The target is holo-[acyl-carrier-protein] synthase.

Target sequence: MLGIDIIKNIRIAKALERFGYHFLNRVYTEYEINLCKMNVECLSGRFAAKEASIKAFSFLSIRRFSFRDFEVVKSKNGIPELRIKDAYINDFLKAQKLKPFISISHEKEFSVAVCYITKEERIC

Starting minibinder sequence: MSREEKIAALFDAIMLGQVRLFIYEGKAGQKWFNKLERVADQVAAGESADSILRALDRIEREAERDGSPEARQAAEEARRIKDKVRELKRN

The two are predicted to dock like this:
């Protein structure tokens, strides 16, 4: 199950100007706001990752997902990782032996993200 | 949920649809952005859930007839907002 999204970084900057902190608080978690502060590239990458995750998770046919269902954290190695706080969704993924992965890349004006949900290969 | 909380949740759903149109479609999405603003005006005016759903249905049908990339985005956003209206109506 795969989702992809690409976004112009300047469009995030303009959305911040137009919608202010209402945009920020409806899309990003407090953790993400504190991590990115007002860095447009950081916010753009996370926006794209959340959209990619919404698309990938739509294949599960559980419910509609929104931006705040997902949180993009930074691991100790500095690698972005997807966190889902909804206990039901986490239990569903565990029962189905599914694991989501994200990757974020930047090139000049753009942020690109993928979310890939794959079968976890391990003995239960 | 209180009536005030439901109204705020509808405004949030409409605003996120406008954000997606703005971010992904920019100027090409302005027509559809404006149509969603009129739905927000209807919510502010206290119009019924059924009136709001009918307005969103009209936007979705118009967008499907148009078929442009920005219209396809608008149709998806109209469907997202309709689902939210239905959810809030049940609560």
């Amino acid at each position: 199950m795969l989702g992809i999204d690409i976004i112009k970084n300047i469009r995030i900057a303009k959305a911040l100007e137009r919608f202010g902190y209402h945009f920020l608080n409806r899309v990003y978690t407090e953790y993400e706001i504190n991590l990115c502060k007002m860095n447009v590239e950081c916010l753009s990458g996370r926006f794209a990752a959340k959209e990619a995750s919404i698309k990938a998770f739509s294949f599960l046919s559980i419910r509609r997902f929104s931006f705040r269902d997902f949180e993009v954290v930074k691991s100790k190695n500095g690698i972005p990782e997807l966190r889902i706080k909804d206990a039901y969704i986490n239990d569903f993924l565990k029962a189905q032996k599914l694991k989501p992965f994200i990757s974020i890349s930047h090139e000049k004006e753009f942020s690109v993200a993928v979310c890939y949900i794959t079968k976890e290969e391990r003995i239960c | 949920m209180s009536r005030e909380e439901k109204i705020a949740a509808l405004f949030d759903a409409i605003m996120l649809g406008q954000v997606r149109l703005f971010i992904y479609e920019g100027k090409a999405g302005q027509k559809w952005f404006n149509k969603l603003e009129r739905v927000a005006d209807q919510v502010a005016a206290g119009e019924s859930a059924d009136s709001i759903l009918r307005a969103l249905d009209r936007i979705e049908r118009e967008a499907e007839r148009d078929g442009s990339p920005e219209a396809r985005q608008a149709a998806e956003e109209a469907r997202r907002i309709k689902d939210k209206v239905r959810e809030l109506k049940r609560n």

However plausible they seem, the structures and binding effects described here are computed predictions, not measurements.

Round 1. What follows from changing the binder's Gly26 to Tyr in a loop, with Arg79 to Tyr and Asp83 to Glu in helix 4?

Prediction: The variant is far less likely to bind, by the model. Asp83 originally forms a salt bridge with target Arg64, while Gly26 and Arg79 only graze the target. No reliable pose emerges, so the loss cannot be traced to one substitution. The starting design remains the running best.

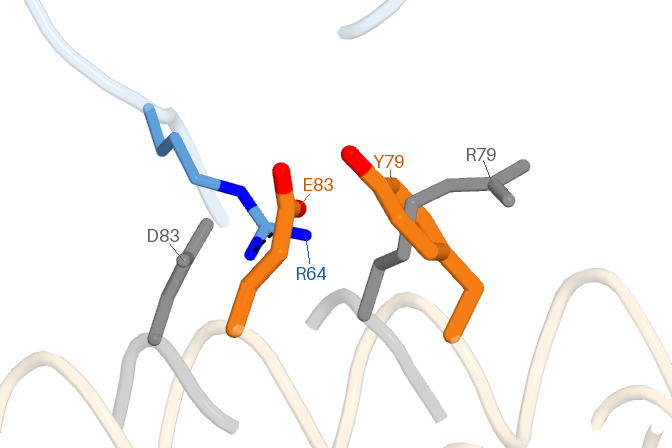
Asp83 to Glu and Arg79 to Tyr near target Arg64, with old side chains gray, new ones orange and target residues blue. Dashes in these pictures mark polar contacts in a single prediction; only those that persist from model to model count as bonds in the text.

Round 2. How does the binder fare with Ile23 to Lys in helix 1 and Arg80 to Lys in helix 4?

Prediction: It is predicted to bind worse. Ile23 nestles among target Ile7, Arg11, Ile12, Ala15, Phe23 and Phe47, whereas Lys23 only brushes Arg11. Lys80 makes no lasting contact. The binder shifts, gaining some contacts, but its Tyr24 loses target Asp5 and Phe47. A charge in a largely hydrophobic pocket is the likely cause, though it is not tested alone.

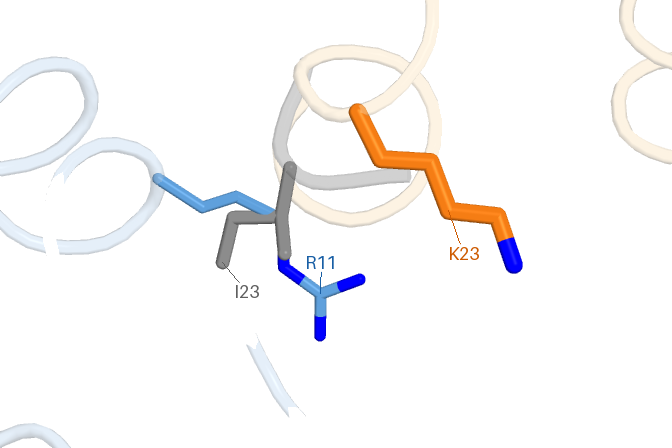
Ile23 to Lys near target Arg11, with the old binder laid onto the new pose.

Round 3. What if binder helix 1 takes Leu16 to Ile, Val19 to Leu and Ile23 to Trp?

Prediction: Predicted affinity decreases sharply. Leu16 normally rests on target Arg26 and Phe67, and Val19 on target Phe19 and Phe23. Enlarging both Val19 and the enclosed Ile23 may overfill this surface, but there is no dependable pose to confirm it.

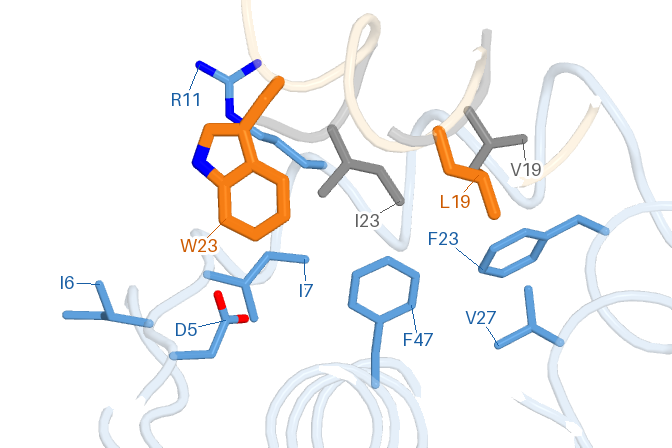
Ile23 to Trp and Val19 to Leu, with target residues including Ile7, Phe23 and Phe47.

Round 4. What is the effect of Val39 to Ile in binder helix 2?

Prediction: The substitution is predicted to be neutral and is not kept. Neither side chain makes sustained contact with the target.

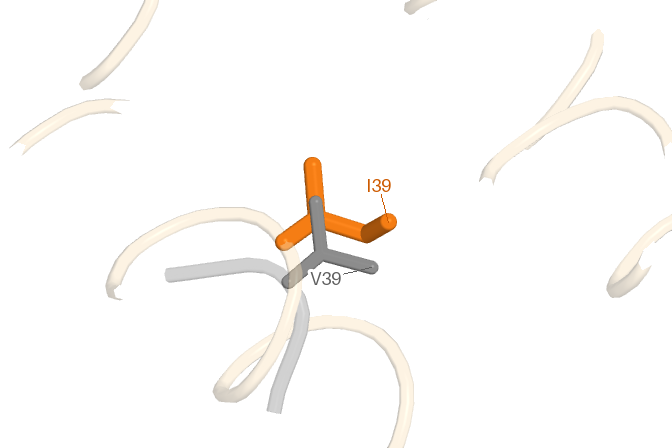
Val39 to Ile, with no target residue near enough to draw.

Round 5. How does the binder respond to Leu16 to Ile, Gly26 to Tyr and Arg79 to Trp?

Prediction: It is inferior by the score. Ile16 retains the contacts with target Arg26 and Phe67, Tyr26 lies against target Arg11 and Lys14 and hydrogen bonds to the latter, and Trp79 leans on target Arg64. These added contacts do not explain the decline.

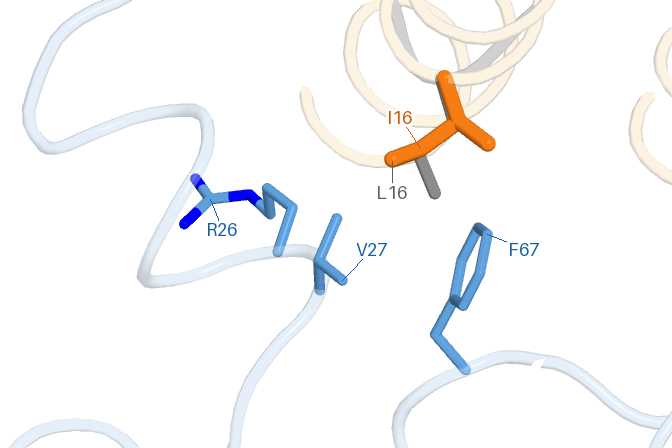
Leu16 to Ile beside target Arg26, Val27 and Phe67.

Round 6. What does Met15 to Tyr do in binder helix 1?

Prediction: The design is predicted to bind better and becomes the running best. Like methionine, tyrosine sits against target Phe19, His22 and Arg26, and it adds a hydrogen bond to the backbone of target Phe23. Elsewhere, binder Glu76 gains a salt bridge with target Arg64. A ring plausibly suits this patch of aromatic side chains and flat arginine surface.

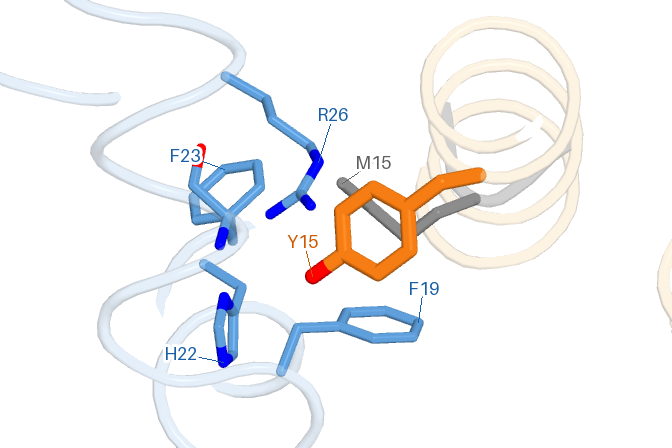
Met15 to Tyr among target Phe19, His22, Phe23 and Arg26.

Round 7. With Tyr15 in place, what comes of the binder's Gly26 to Tyr alone?

Prediction: The substitution is predicted to be strongly deleterious. Gly26 only skims target Arg11, and the variant cannot be placed with confidence, so the contacts offer no explanation.

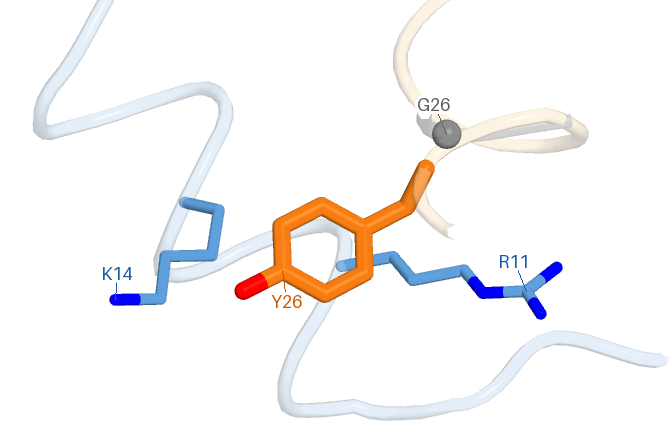
Gly26 to Tyr near target Arg11 and Lys14.

Round 8. What happens when the binder combines Arg20 to Ile and Phe22 to Leu in helix 1 with Asp83 to Gln?

Prediction: Predicted affinity decreases greatly, and no trustworthy pose remains. The substitutions remove the charges that pair Arg20 with target Glu51 and Asp83 with target Arg64, along with the ring that covers target Lys14, Ala15, Arg18 and Phe19. Any of these losses could contribute.

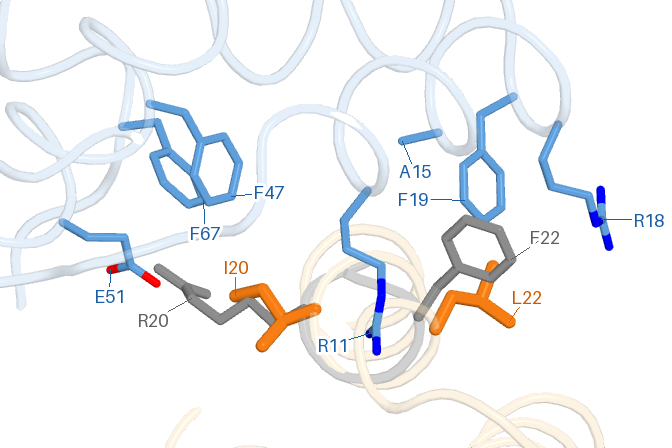
Phe22 to Leu and Arg20 to Ile near target Arg18, Phe19, Glu51 and Phe67, with the variant laid onto the earlier design's pose.

Round 9. How does Glu25 to Tyr, at the end of binder helix 1, compare with the running best?

Prediction: The two are about level by the score, so Glu25 stays. Either residue only grazes target Arg11. Binder Phe33 gains contact with target Arg18, while binder Tyr24 loses contact with target Glu51.

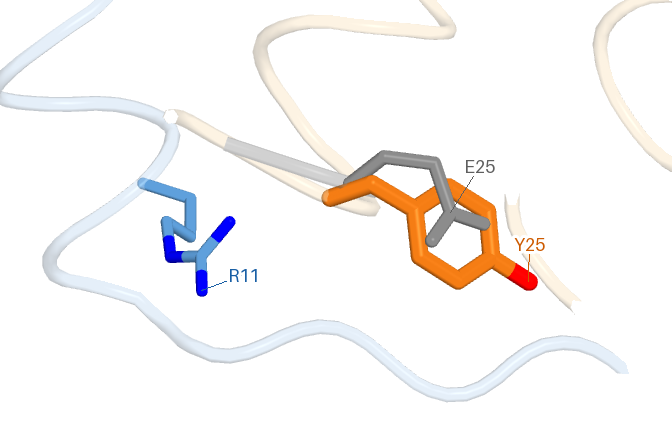
Glu25 to Tyr near target Arg11.

Round 10. What results from Val19 to Thr and Arg20 to Met in the binder?

Prediction: The variant is predicted to bind far worse and has no reliable pose. Threonine brings a hydroxyl to where valine meets the target's aromatic rings, and methionine cannot form a salt bridge with target Glu51. Both are plausible costs, but the round does not separate them.

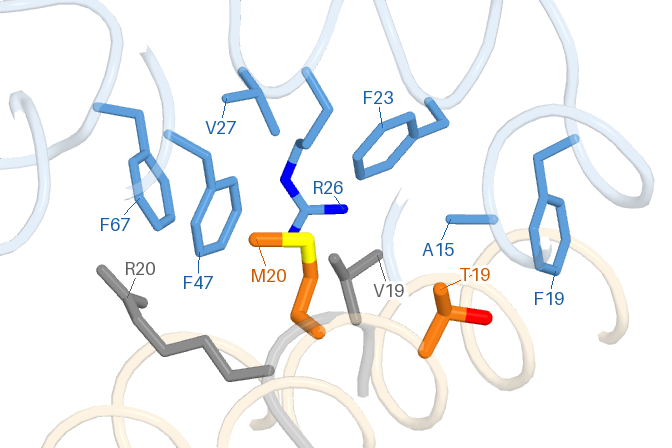
Arg20 to Met and Val19 to Thr, with target residues including Phe19, Phe23, Phe47 and Phe67.

Round 11. What if the binder takes Glu25 to Tyr and Gly26 to Tyr together?

Prediction: The design is more likely to bind, by the model, and both substitutions join Tyr15 in the running best. Tyr25 still only brushes target Arg11, but Tyr26 lies along target Arg11 and Lys14, whose long side chains can support a ring. Binder Ile23 also gains packing against Arg11, while binder Tyr24 loses it against target Glu51.

On the same background, Tyr25 alone is predicted to be neutral and Tyr26 alone strongly deleterious. The benefit therefore belongs to the pair, though the contacts do not reveal why.

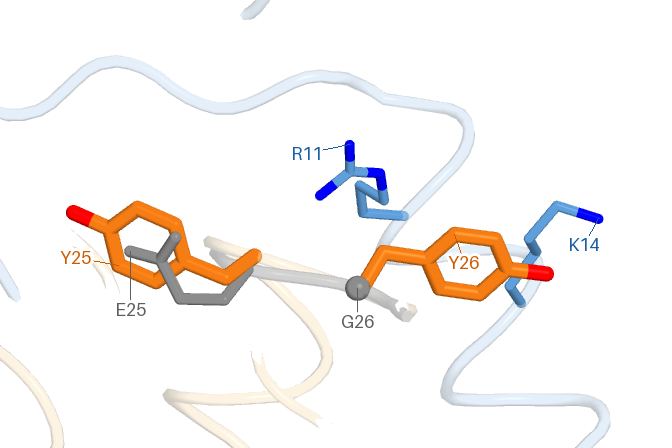
Gly26 to Tyr and Glu25 to Tyr beside target Arg11 and Lys14.

Round 12. How does the binder do with Tyr15 to Phe, Lys27 to Glu in helix 2 and Ala71 to Gly in helix 4?

Prediction: Predicted affinity increases, and all three are carried forward. Phe15 keeps the packing against target Phe19, His22, Phe23 and Arg26 without the hydrogen bond, suggesting that the ring matters more than the hydroxyl. Binder Val19 now reaches target Phe47. Binder positions 27 and 71 make no lasting target contact before or after, yet no single substitution can be credited.

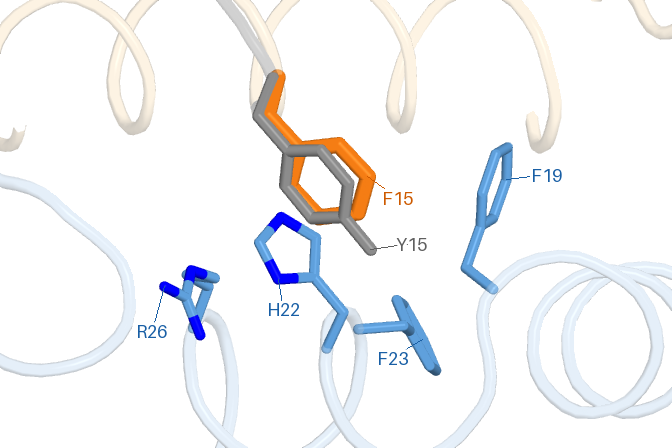
Tyr15 to Phe among target Phe19, His22, Phe23 and Arg26.

Round 13. What do Phe22 to Arg, Gln30 to Leu in helix 2, and Arg80 to Ala do to the binder?

Prediction: The result is far inferior by the score. Arg22 gives up the ring's broad packing and puts a positive charge near target Arg18, which probably repels it. Leu30 loses a glancing contact with that same arginine. Ala80 still touches target Arg64, but binder Glu76 loses its salt bridge there, and binder Phe33 parts from target Arg18.

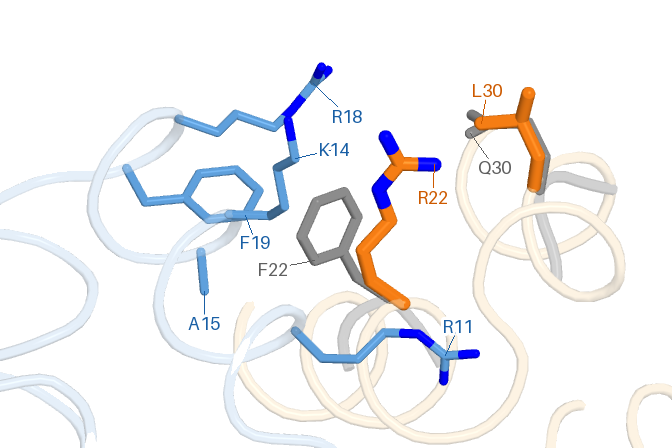
Phe22 to Arg and Gln30 to Leu near target Lys14, Ala15, Arg18 and Phe19.

Round 14. What about the binder's Phe22 to Gln with Gln30 to Leu?

Prediction: This pair is predicted to bind worse than the running best. Gln22 hydrogen bonds to target Arg18 and touches Phe19, but no longer covers target Lys14 and Ala15. A polar bond seems a poor exchange for the ring's surface, although Leu30, again out of contact, may share the blame.

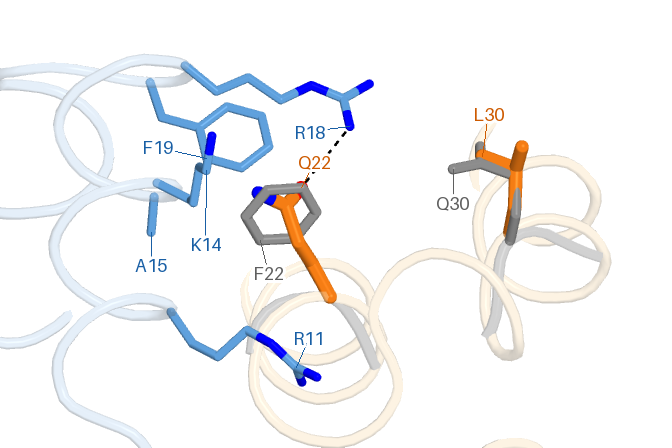
Phe22 to Gln and Gln30 to Leu near target Lys14, Ala15, Arg18 and Phe19.

Round 15. Where do Phe15 to Met, Phe22 to Gly and Tyr26 to Val leave the binder?

Prediction: By the model, it is much less likely to bind, and its pose is uncertain. Three rings that lie on the target disappear at once, and glycine may also loosen helix 1. Their separate costs are unknown.

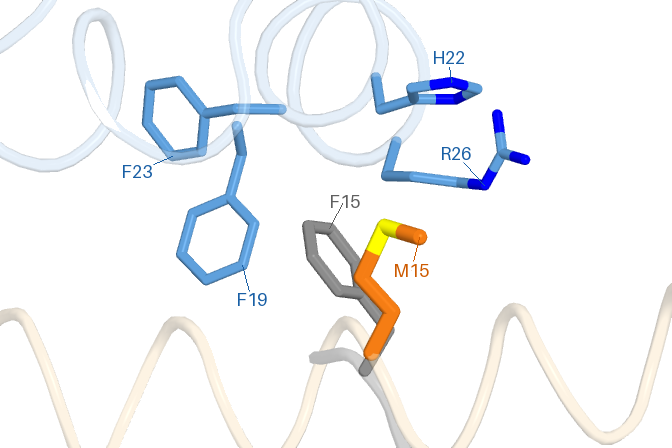
Phe15 to Met among target Phe19, His22, Phe23 and Arg26.

Round 16. What is the outcome of Arg20 to Tyr and Asp83 to Gln in the binder?

Prediction: Predicted affinity decreases steeply. Tyr20 still lies against target Glu51 and Phe67, and Gln83 against target Arg64, but both salt bridges become hydrogen bonds from neutral side chains. Binder Ile23 also trades target Ala15 and Phe23 for Ile12, and binder Tyr26 gains a hydrogen bond to target Lys14. Charge pairing appears to matter at one or both substituted sites.

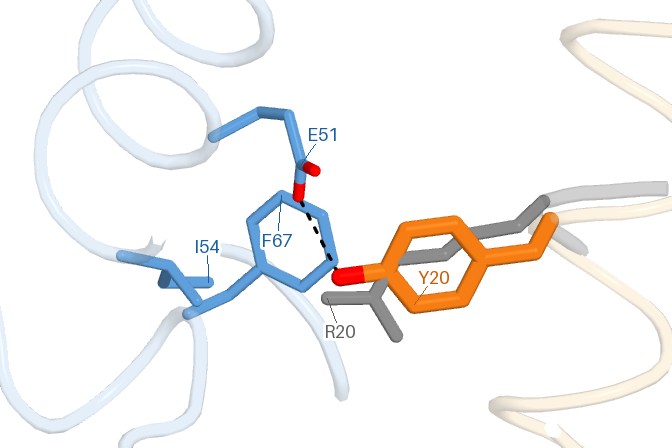
Arg20 to Tyr beside target Glu51, Ile54 and Phe67.

Round 17. How does the binder take Ile23 to Pro?

Prediction: The substitution is predicted to be highly deleterious, leaving no dependable pose. Ile23 makes a backbone hydrogen bond to target Arg11 and fills the space by target Ala15, Phe23 and Phe47. Proline probably fills it less well and, lacking an amide hydrogen, may distort the helix.

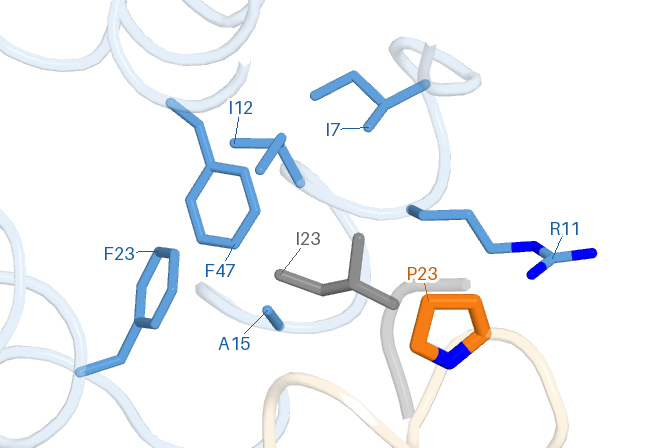
Ile23 to Pro near target Arg11, Ala15, Phe23 and Phe47, with the variant laid onto the earlier design's pose.

Round 18. What follows from the binder's Gln30 to Lys and Arg79 to Leu?

Prediction: Predicted affinity is essentially unchanged, and neither is kept. Lys30 loses a faint contact with target Arg18, while Leu79, like the arginine before it, only skims target Arg64. Both positions appear peripheral.

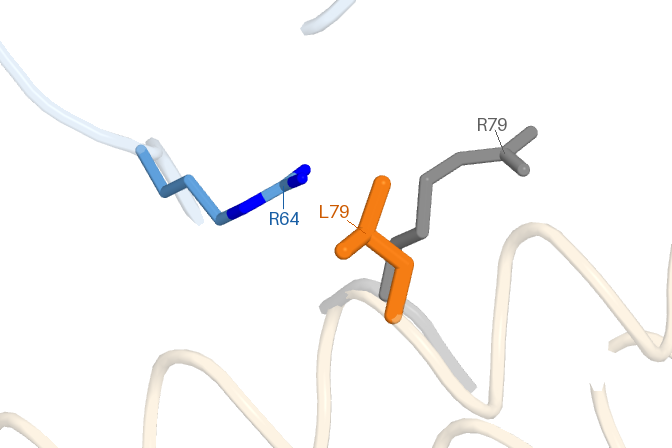
Arg79 to Leu near target Arg64.

The overall best is the design from round 12, which has a confidently modelled interface and is predicted to bind far better than the start. Its net substitutions are Met15 to Phe, Glu25 to Tyr, Gly26 to Tyr, Lys27 to Glu and Ala71 to Gly.

Final sequence: MSREEKIAALFDAIFLGQVRLFIYYYEAGQKWFNKLERVADQVAAGESADSILRALDRIEREAERDGSPEGRQAAEEARRIKDKVRELKRN

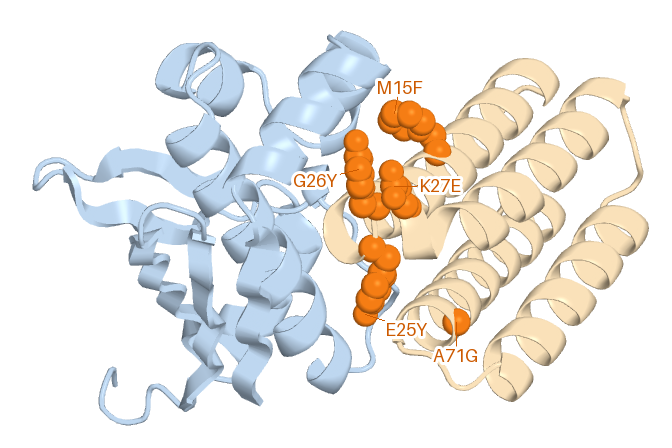
The whole final complex, with the target pale blue, the binder pale orange and side chains that differ from the start as orange spheres.

For this target, the predictions favor a binder whose helix 1 presents a closely fitting hydrophobic face. That means an aromatic ring at position 15 against target Phe19, His22, Phe23 and Arg26, phenylalanine at 22 across target Lys14, Ala15, Arg18 and Phe19, and isoleucine at 23 in the pocket by target Phe23 and Phe47. Binder Leu16, Val19 and Tyr24, with Phe33 from helix 2, complete the face, though none is tested alone. In the binder's adjoining loop, Tyr26 against target Arg11 and Lys14 is favored only alongside Tyr25.

Around this face, the predictions favor complementary charges, with binder Arg20 facing target Glu51 and binder Asp83 facing target Arg64, although the evidence comes from combined substitutions. The best design also pairs its Asp12 with target Arg26 and its Glu76 with target Arg64. The modelled results argue against lysine, proline or tryptophan at binder position 23, against losing the ring at 22, and against exchanging salt bridges for neutral contacts. Additional contacts alone do not ensure higher predicted affinity.